Nanobody recognition of an acylphosphatase

The target is acylphosphatase from Methanolacinia.

Target sequence: MAMAQDTDASGITEEQTPRLKTIEAYVTGKVQGVGFRACVRRIASQLSITGEVMNLEDGRVCIRASGDDIIIDKFLSSLQECPRAHIRDIDIYEKEPMDYEDFEIVRVY

Starting nanobody, numbered sequentially along the chain: QVQLVESGGGSVQAGGSLRLSCAASGRTSSIYAMAWFRQAPGKERENVAVINLVLPRKYYAESVKGRFTISRDNAKNTVYLQMNSLKPEDTAVYYCAAARRSIGGLAPASEYDYWGQGTQVTVSS

Structure prediction before any mutation:
């Protein structure tokens, strides 16, 4: 609700919040230790995708991304352009919509 | 035309594993996605996994998350479904399907152009 979630609403009970799509994606490949998380954050920022990215202990990278469904598709395609990384597979699950404030690199303990 | 032939079905106790195979033959260069569906008696056919053959993307139903893995053998035009930690509710006929267009998520059966004959998977408690 903080800032602007309701700014698109009309005065006719048609207060419109953004309709977010949220995915949880697991990226397999040469994706750790090669600057991939920073690249993911940069791409997410450029596309106004919110969410988080983290390295997993099994060598995968987990991405949670919220945004418009067409933009999410572009976001996933853009990950192939990250330098030094080599994506072998992306396993994708659609999740309940979640509202993130920005896109963060996080730690998993 | 494209033919799809499934194999690997059978009976297993709960907690067990099975690996299904789907061999594609014919004009396979026109296939852009392949999928596994399942249908239990009295239920509608459910899309459980999709592999996009153009992009390195795989999609799964929440009900099989962490238990099923779709994969392919590039050289053999074969797609697999590795099913681990099987439950009685996974009992169904499993169908392989293929589409002449890229598929970007779980999709209804009507989006698929070619179908295999199905292979029975039975999971007993």
């Amino acid at each position: 609700m903080a800032m602007a979630q309701d700014t698109d609403a009309s005065g006719i009970t048609e207060e419109q919040t953004p309709r977010l799509k949220t995915i949880e994606a697991y990226v397999t490949g040469k994706v750790q230790g090669v600057g991939f998380r920073a690249c993911v954050r940069r791409i997410a920022s450029q596309l106004s995708i919110t969410g988080e990215v983290m390295n997993l202990e099994d060598g995968r990278v987990c991405i949670r991304a919220s945004g418009d469904d067409i933009i999410i598709d572009k976001f996933l395609s853009s990950l192939q352009e990250c330098p030094r990384a080599h994506i072998r597979d992306i396993d994708i699950y659609e999740k309940e919509p979640m509202d993130y404030e920005d896109f963060e690199i996080v730690r998993v303990y | 035309q494209v033919q799809l032939v499934e194999s690997g079905g059978g009976s297993v106790q709960a907690g067990g594993s099975l690996r299904l195979s789907c061999a594609a033959s014919g004009r396979t260069s026109s296939i852009y996605a392949m999928a596994w569906f399942r249908q239990a008696p009295g239920k509608e056919r459910e899309n459980v996994a999709v592999i996009n053959l153009v992009l390195p993307r795989k999609y799964y139903a929440e009900s099989v998350k962490g238990r099923f893995t779709i994969s392919r053998d590039n050289a053999k035009n074969t797609v697999y479904l590795q099913m681990n930690s099987l439950k009685p509710e996974d009992t169904a006929v499993y169908y392989c399907a293929a589409a002449r267009r890229s598929i970007g998520g779980l999709a209804p059966a009507s989006e698929y152009d070619y179908w295999g004959q199905g292979t029975q998977v039975t999971v007993s408690s």

All structures and effects on binding described here are computed predictions, not measurements.

1. Threonine in place of Arg57 and asparagine in place of Tyr59, both in the nanobody's CDR2 loop, give a design that ranks worse than the start. Arg57 forms a salt bridge with the target's Asp73, hydrogen bonds to that residue's backbone and to Ser77, and lies against Leu76 and Ile92. Tyr59 also rests on Ile92. The variant cannot be placed reliably on the target, so its contacts are unknown, and either substitution could be responsible.

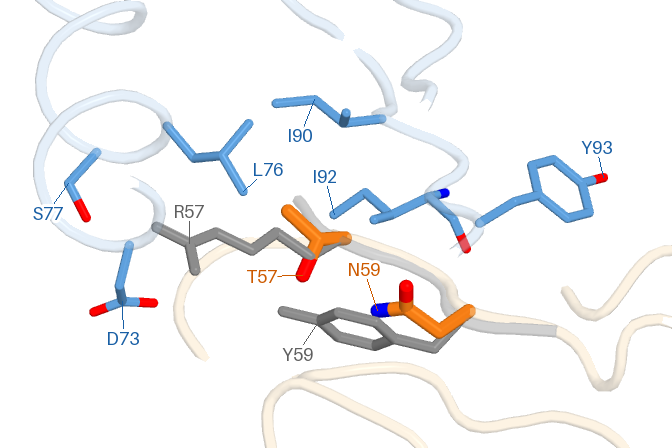
Thr57 and Asn59 overlaid on the earlier pose near target Asp73, Leu76, Ser77 and Ile92, with old side chains gray, new ones orange and target residues blue. Throughout, dashed lines are the polar contacts of just the one model drawn; the discussion ignores those that don't recur across predictions.

2. With tryptophan in place of Tyr59, the nanobody is expected to be a weaker binder than the starting design. Tyrosine lies against target Ile92, whereas no dependable binding geometry emerges for tryptophan. Aromatic character alone seems insufficient, perhaps because the larger double ring fits poorly here.

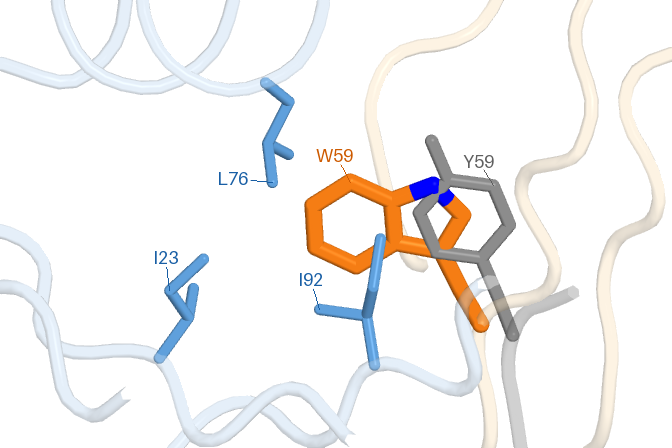
Tryptophan in place of Tyr59, with target Ile23, Leu76 and Ile92.

3. Glycine in place of both Arg57 and Tyr59 ranks far worse than the start. The side chains that reached the target's helix at Asp73, Leu76 and Ser77 and its strand at Ile92 are gone, and the variant's position is uncertain. Lost packing and a more flexible loop are both plausible causes.

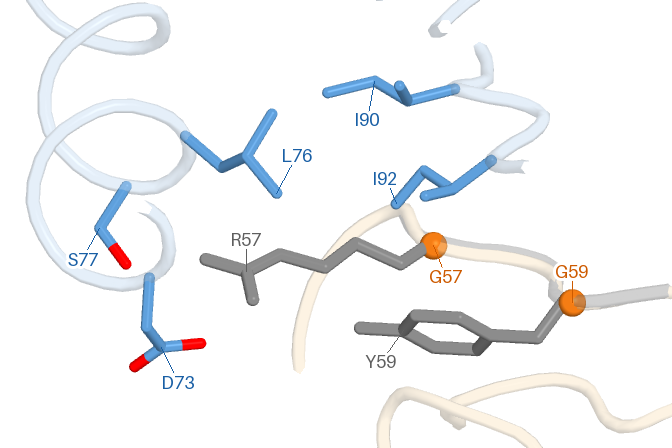
Gly57 and Gly59 overlaid on the earlier pose, with target Asp73, Leu76, Ser77 and Ile92.

4. Leucine in place of Lys58 is expected to make a weaker binder than the start. The lysine lies against target Asp89 and pairs with its charge, while its backbone hydrogen bonds to those of Ile90 and Ile92. The model does not settle on a complex for the variant, but leucine cannot form a salt bridge and probably suits this acidic surface poorly.

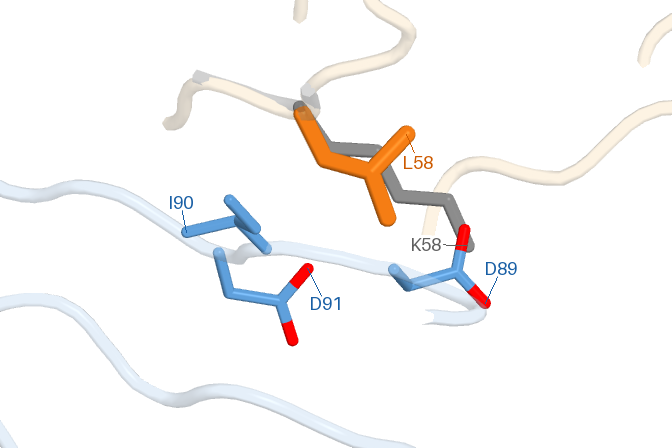
Leucine in place of Lys58, overlaid on the earlier pose, with target Asp89, Ile90 and Asp91.

5. This trial puts serine in place of Pro56, and the design ranks far worse than the start. Proline sits against target Gln80 and shares a backbone hydrogen bond with Ile90; serine's contacts cannot be assigned with confidence. Because the proline ring restricts the backbone, it may hold CDR2 in a shape that meets the target's strand.

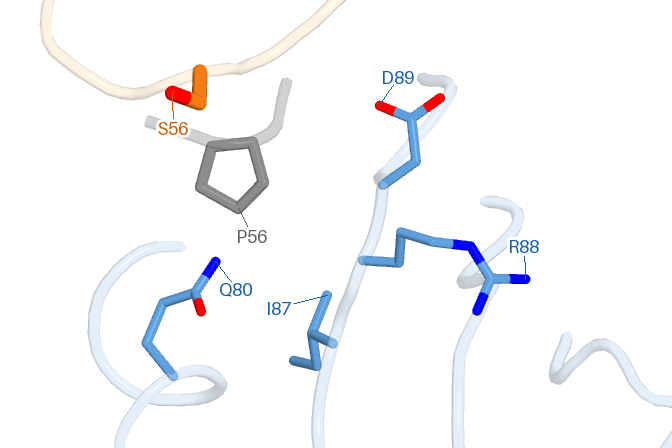
Serine in place of Pro56, with target Gln80, Ile87, Arg88 and Asp89.

6. A design with glycine in place of Pro56 ranks worse than the start. It too lacks a reliable bound arrangement. Glycine could in principle keep the backbone bond to target Ile90, but it offers neither a ring to set against Gln80 nor proline's rigidity. Why it costs less than serine is unclear.

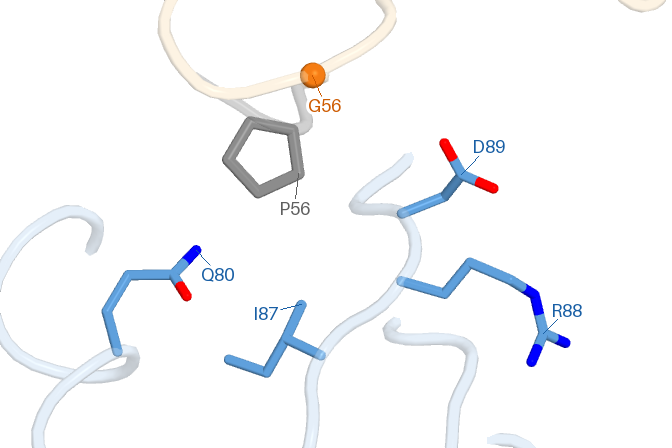
Glycine in place of Pro56, overlaid on the earlier pose, with target Gln80, Ile87, Arg88 and Asp89.

7. With alanine in place of Tyr59, a weaker binder than the start is expected. A methyl group probably cannot cover target Ile92 as the tyrosine ring does, although the modelled complex is too uncertain to show this. Both a smaller and a larger side chain have now fallen short, which suggests that tyrosine's size suits the site.

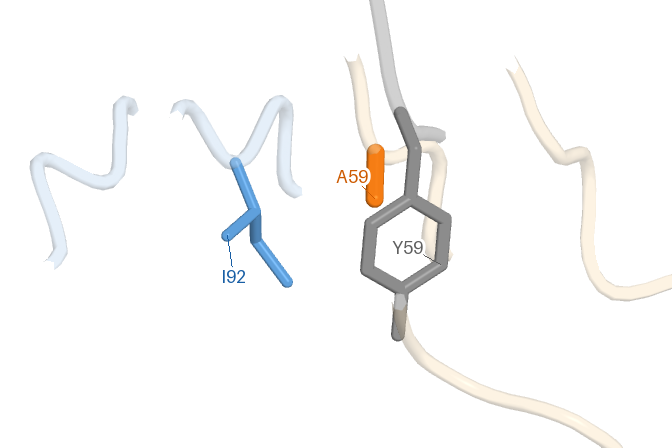
Alanine in place of Tyr59, with target Ile92.

8. Valine in place of Arg57 ranks far better than the start and gives the best design so far. Arginine's polar bonds to target Asp73 and Ser77 and its contact with Leu76 disappear, and valine nestles against Ile90 and Ile92. Nearby, the nanobody's Leu55 gains contact with target Gln80, while Lys58 loses its packing against Asp89 but keeps the salt bridge. This hydrophobic patch appears to prefer a compact nonpolar group, even at the price of arginine's charge pairing.

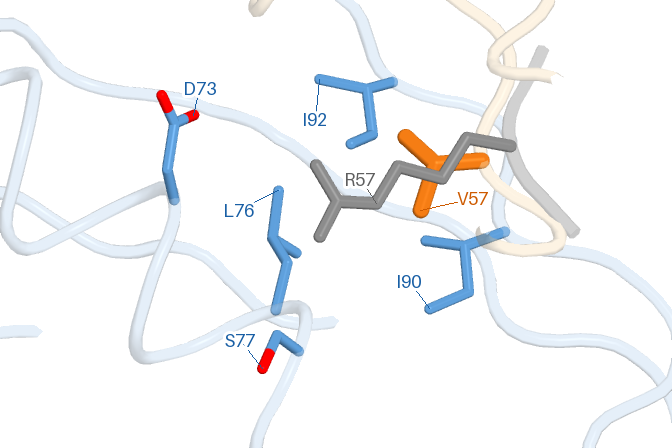
Valine in place of Arg57, with target Asp73, Leu76, Ser77, Ile90 and Ile92.

9. Leucine in place of Gly104, in CDR3, ranks worse than the Val57 design. The glycine backbone hydrogen bonds to target Lys21. Leucine instead leans on Asp73, and the nanobody's Leu55 loses touch with target Gln80. Giving up a hydrogen bond to put a nonpolar group beside a carboxylate is probably a poor exchange.

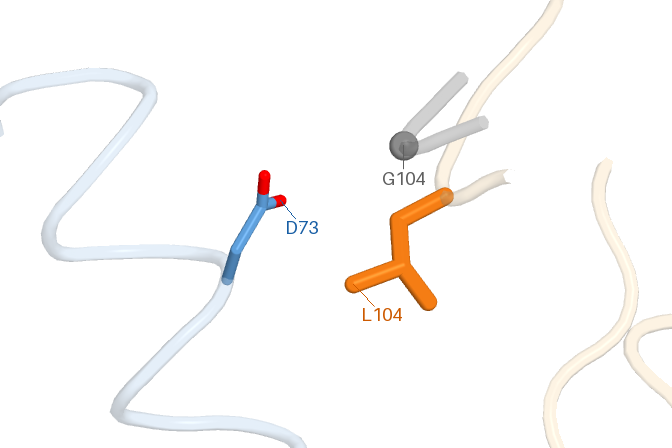
Leucine in place of Gly104, with target Asp73.

10. With arginine in place of Lys58 and proline in place of Ala109, the nanobody is expected to be a stronger binder, and both join Val57 in the best design so far. Arg58 keeps the backbone bonds to target Ile90 and Ile92, lies against Asp89, and forms salt bridges with both Asp89 and Asp91, where lysine reached only Asp89. Its broad guanidinium group seems well suited to spanning these carboxylates. Position 109, in CDR3, has no persistent target contact before or after, but a contribution from proline cannot be excluded.

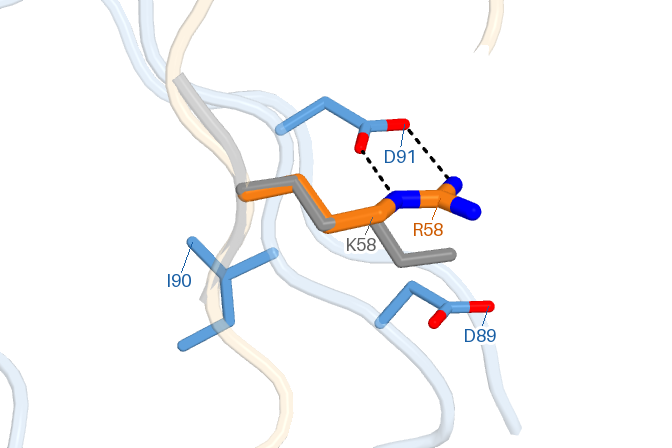
Arginine in place of Lys58, with target Asp89, Ile90 and Asp91.

11. Methionine in place of Leu55, together with isoleucine in place of Pro56, ranks far worse than the best design so far. Leu55 touches target Ser77 and Gln80, whereas methionine keeps only Ser77. Ile56 merely grazes Arg88, Asp89 and Ile90, without proline's Gln80 contact or backbone bond to Ile90. This end of CDR2 appears to loosen, though the two effects cannot be separated.

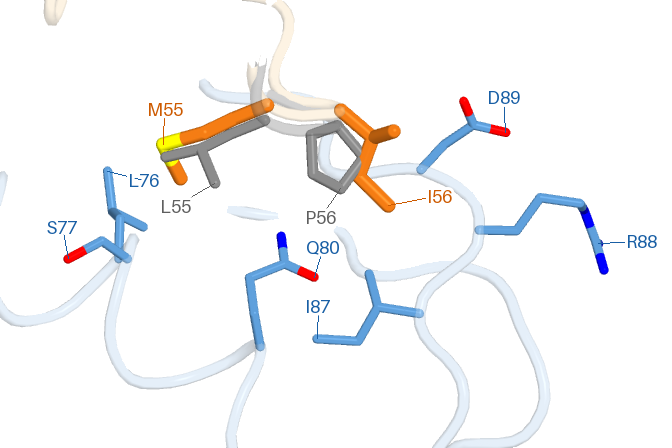
Met55 and Ile56 in the nanobody, with target Ser77, Gln80, Arg88 and Asp89.

12. The design with leucine in place of Ile31 and proline in place of Ser102 ranks better and becomes the best design so far. Neither position, in CDR1 and CDR3 respectively, makes lasting contact with the target before or after, so the contacts do not explain the gain. An effect on loop shape is possible.

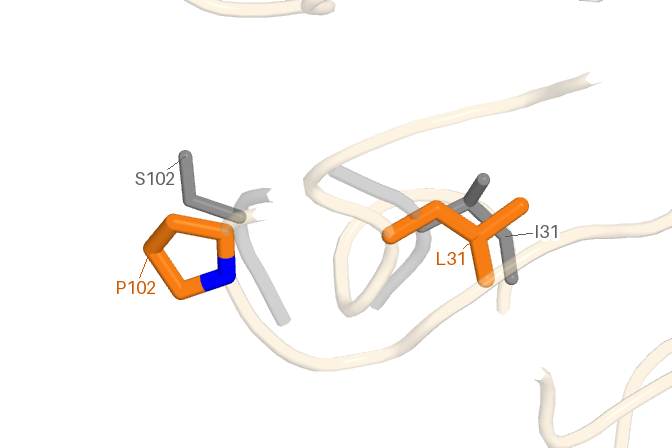
Leu31 and Pro102 in the nanobody, with no target residue close enough to be drawn.

13. Leucine in place of Val57 is expected to give a stronger binder and is carried into the best design so far. It retains valine's contacts with target Ile90 and Ile92 and also reaches Leu76 on the helix. One extra carbon apparently lets the side chain fill the nonpolar patch between helix and strand more completely, without burying a polar group.

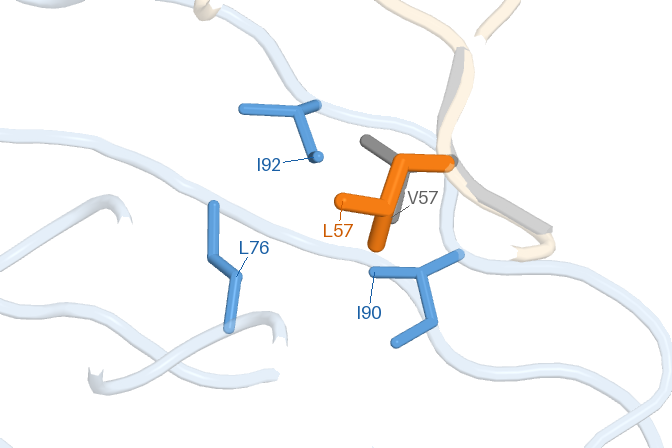
Leucine in place of Val57, with target Leu76, Ile90 and Ile92.

14. This trial combines methionine in place of Leu57 with histidine in place of Arg58, and it ranks far worse than the best design so far. Methionine meets the same target residues as leucine. Histidine keeps the backbone bonds and the packing against Asp89, but a hydrogen bond to Asp91 replaces the salt bridges to both aspartates. As histidine is mostly uncharged at neutral pH, lost charge pairing is a likely cause, although methionine's flexibility may also matter.

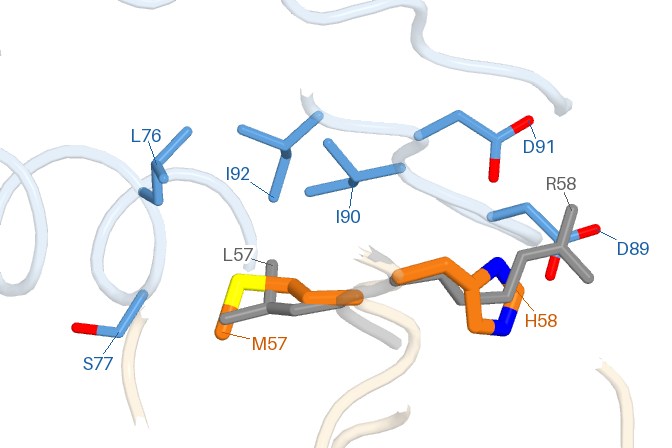
Met57 and His58 in the nanobody, with target Leu76, Asp89, Ile90, Asp91 and Ile92.

15. Aspartate in place of Leu55 and lysine in place of Arg58 are expected to yield a weaker binder than the best design so far. Position 55 trades packing against target Ser77 for a hydrogen bond to it. Lysine keeps the Asp89 salt bridge but misses Asp91. The decline could reflect that missing partner, the cost of stripping water from the new aspartate, or both.

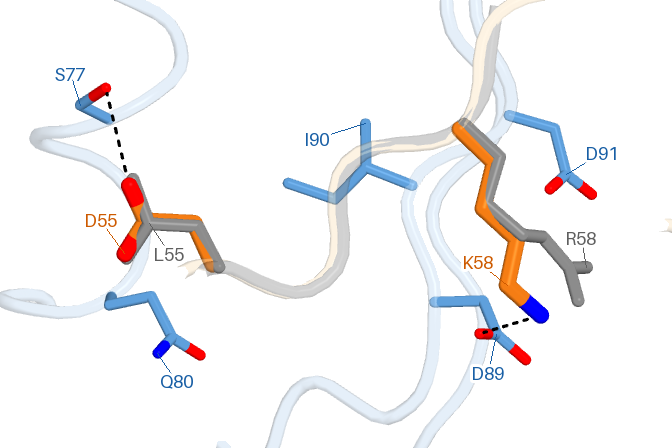
Asp55 and Lys58 in the nanobody, with target Ser77, Gln80, Asp89 and Asp91.

16. With isoleucine in place of Pro56 and lysine in place of Arg58, the nanobody ranks far worse than the best design so far. Isoleucine preserves the contact with target Gln80 and the backbone bond to Ile90, while lysine again lacks the Asp91 salt bridge. The drop exceeds that of the previous trial, which also has Lys58, hinting that proline supplies something beyond its contacts, such as backbone restraint.

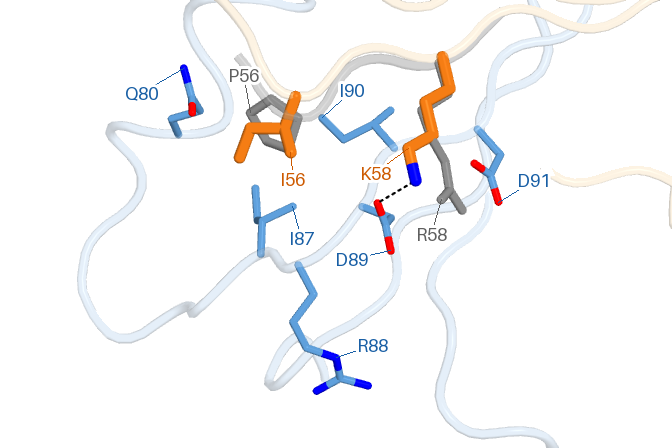
Ile56 and Lys58 in the nanobody, with target Gln80, Asp89, Ile90 and Asp91.

17. Tyrosine in place of Leu57 is expected to make a far weaker binder than the best design so far. The ring keeps leucine's partners, target Leu76, Ile90 and Ile92, adds Ser77 and Gln80, and hydrogen bonds to Gln80 and the Leu76 backbone. However, the nanobody's Pro56 shifts from target Gln80 to Arg88, and Arg58 loses its salt bridge with Asp89. The bulky ring seems to gain its contacts by displacing its neighbors from more valuable ones.

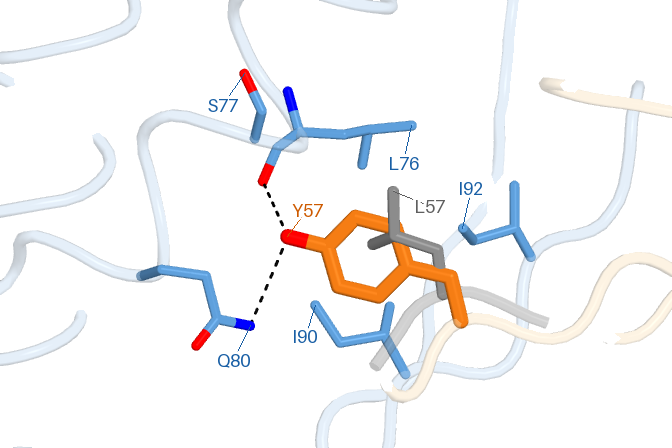
Tyrosine in place of Leu57, with target Leu76, Ser77, Gln80, Ile90 and Ile92.

18. Glutamate in place of Leu55, paired with isoleucine in place of Pro56, ranks far worse than the best design so far. Glutamate hydrogen bonds to target Ser77 where leucine packed against it. Isoleucine keeps the Gln80 contact and the backbone bond, and adds packing against Ile87 and Ile90. These contacts hardly explain so large a drop. Every design with Ile56 fares badly, consistent with a need for proline, though that substitution is never tested alone.

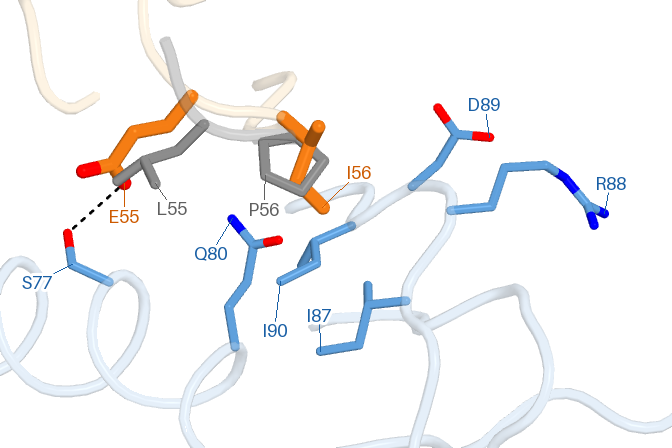
Glu55 and Ile56 in the nanobody, with target Ser77, Gln80, Ile87 and Ile90.

The best design overall comes from trial 13 and carries Leu31, Leu57, Arg58, Pro102 and Pro109. It ranks far better than the start, and its interface is predicted with confidence.

Final sequence: QVQLVESGGGSVQAGGSLRLSCAASGRTSSLYAMAWFRQAPGKERENVAVINLVLPLRYYAESVKGRFTISRDNAKNTVYLQMNSLKPEDTAVYYCAAARRPIGGLAPPSEYDYWGQGTQVTVSS

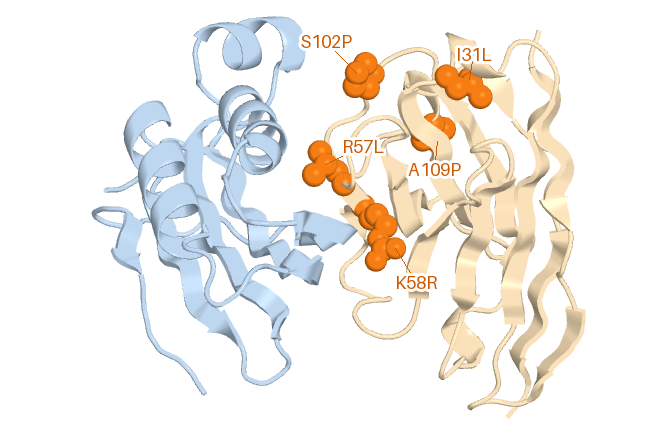
The final complex, with the target pale blue, the nanobody pale orange and the side chains that differ from the start as orange spheres.

The predictions favor a binder that pairs its backbone with the target's strand at Ile90 and Ile92, here through Pro56, Arg58 and Tyr60. Along this stretch they favor proline at 56, a branched nonpolar side chain at 57, ideally leucine, against target Leu76, Ile90 and Ile92, and tyrosine at 59. Position 58 appears to need a positive charge, with arginine reaching both Asp89 and Asp91.

Around this core, the favored design keeps Leu55 against target Ser77 and Gly104 bonded to Lys21. Its framework also takes part, though no trial tests it: Tyr60 rests on target Asp91 and Tyr93, Glu62 pairs with Lys95, and Lys65 pairs with Glu24 and touches Tyr26 and Tyr93, despite lying near the like charge of Lys95. Leu31, Pro102 and Pro109 accompany gains, but their individual roles are unresolved.

The predictions argue against replacing Pro56, Tyr59 or Gly104, removing the charge at 58, or placing arginine or a bulky ring at 57, and less firmly against acidic residues at 55. On this surface they favor side chains matched in size and chemistry over those that simply make more contacts.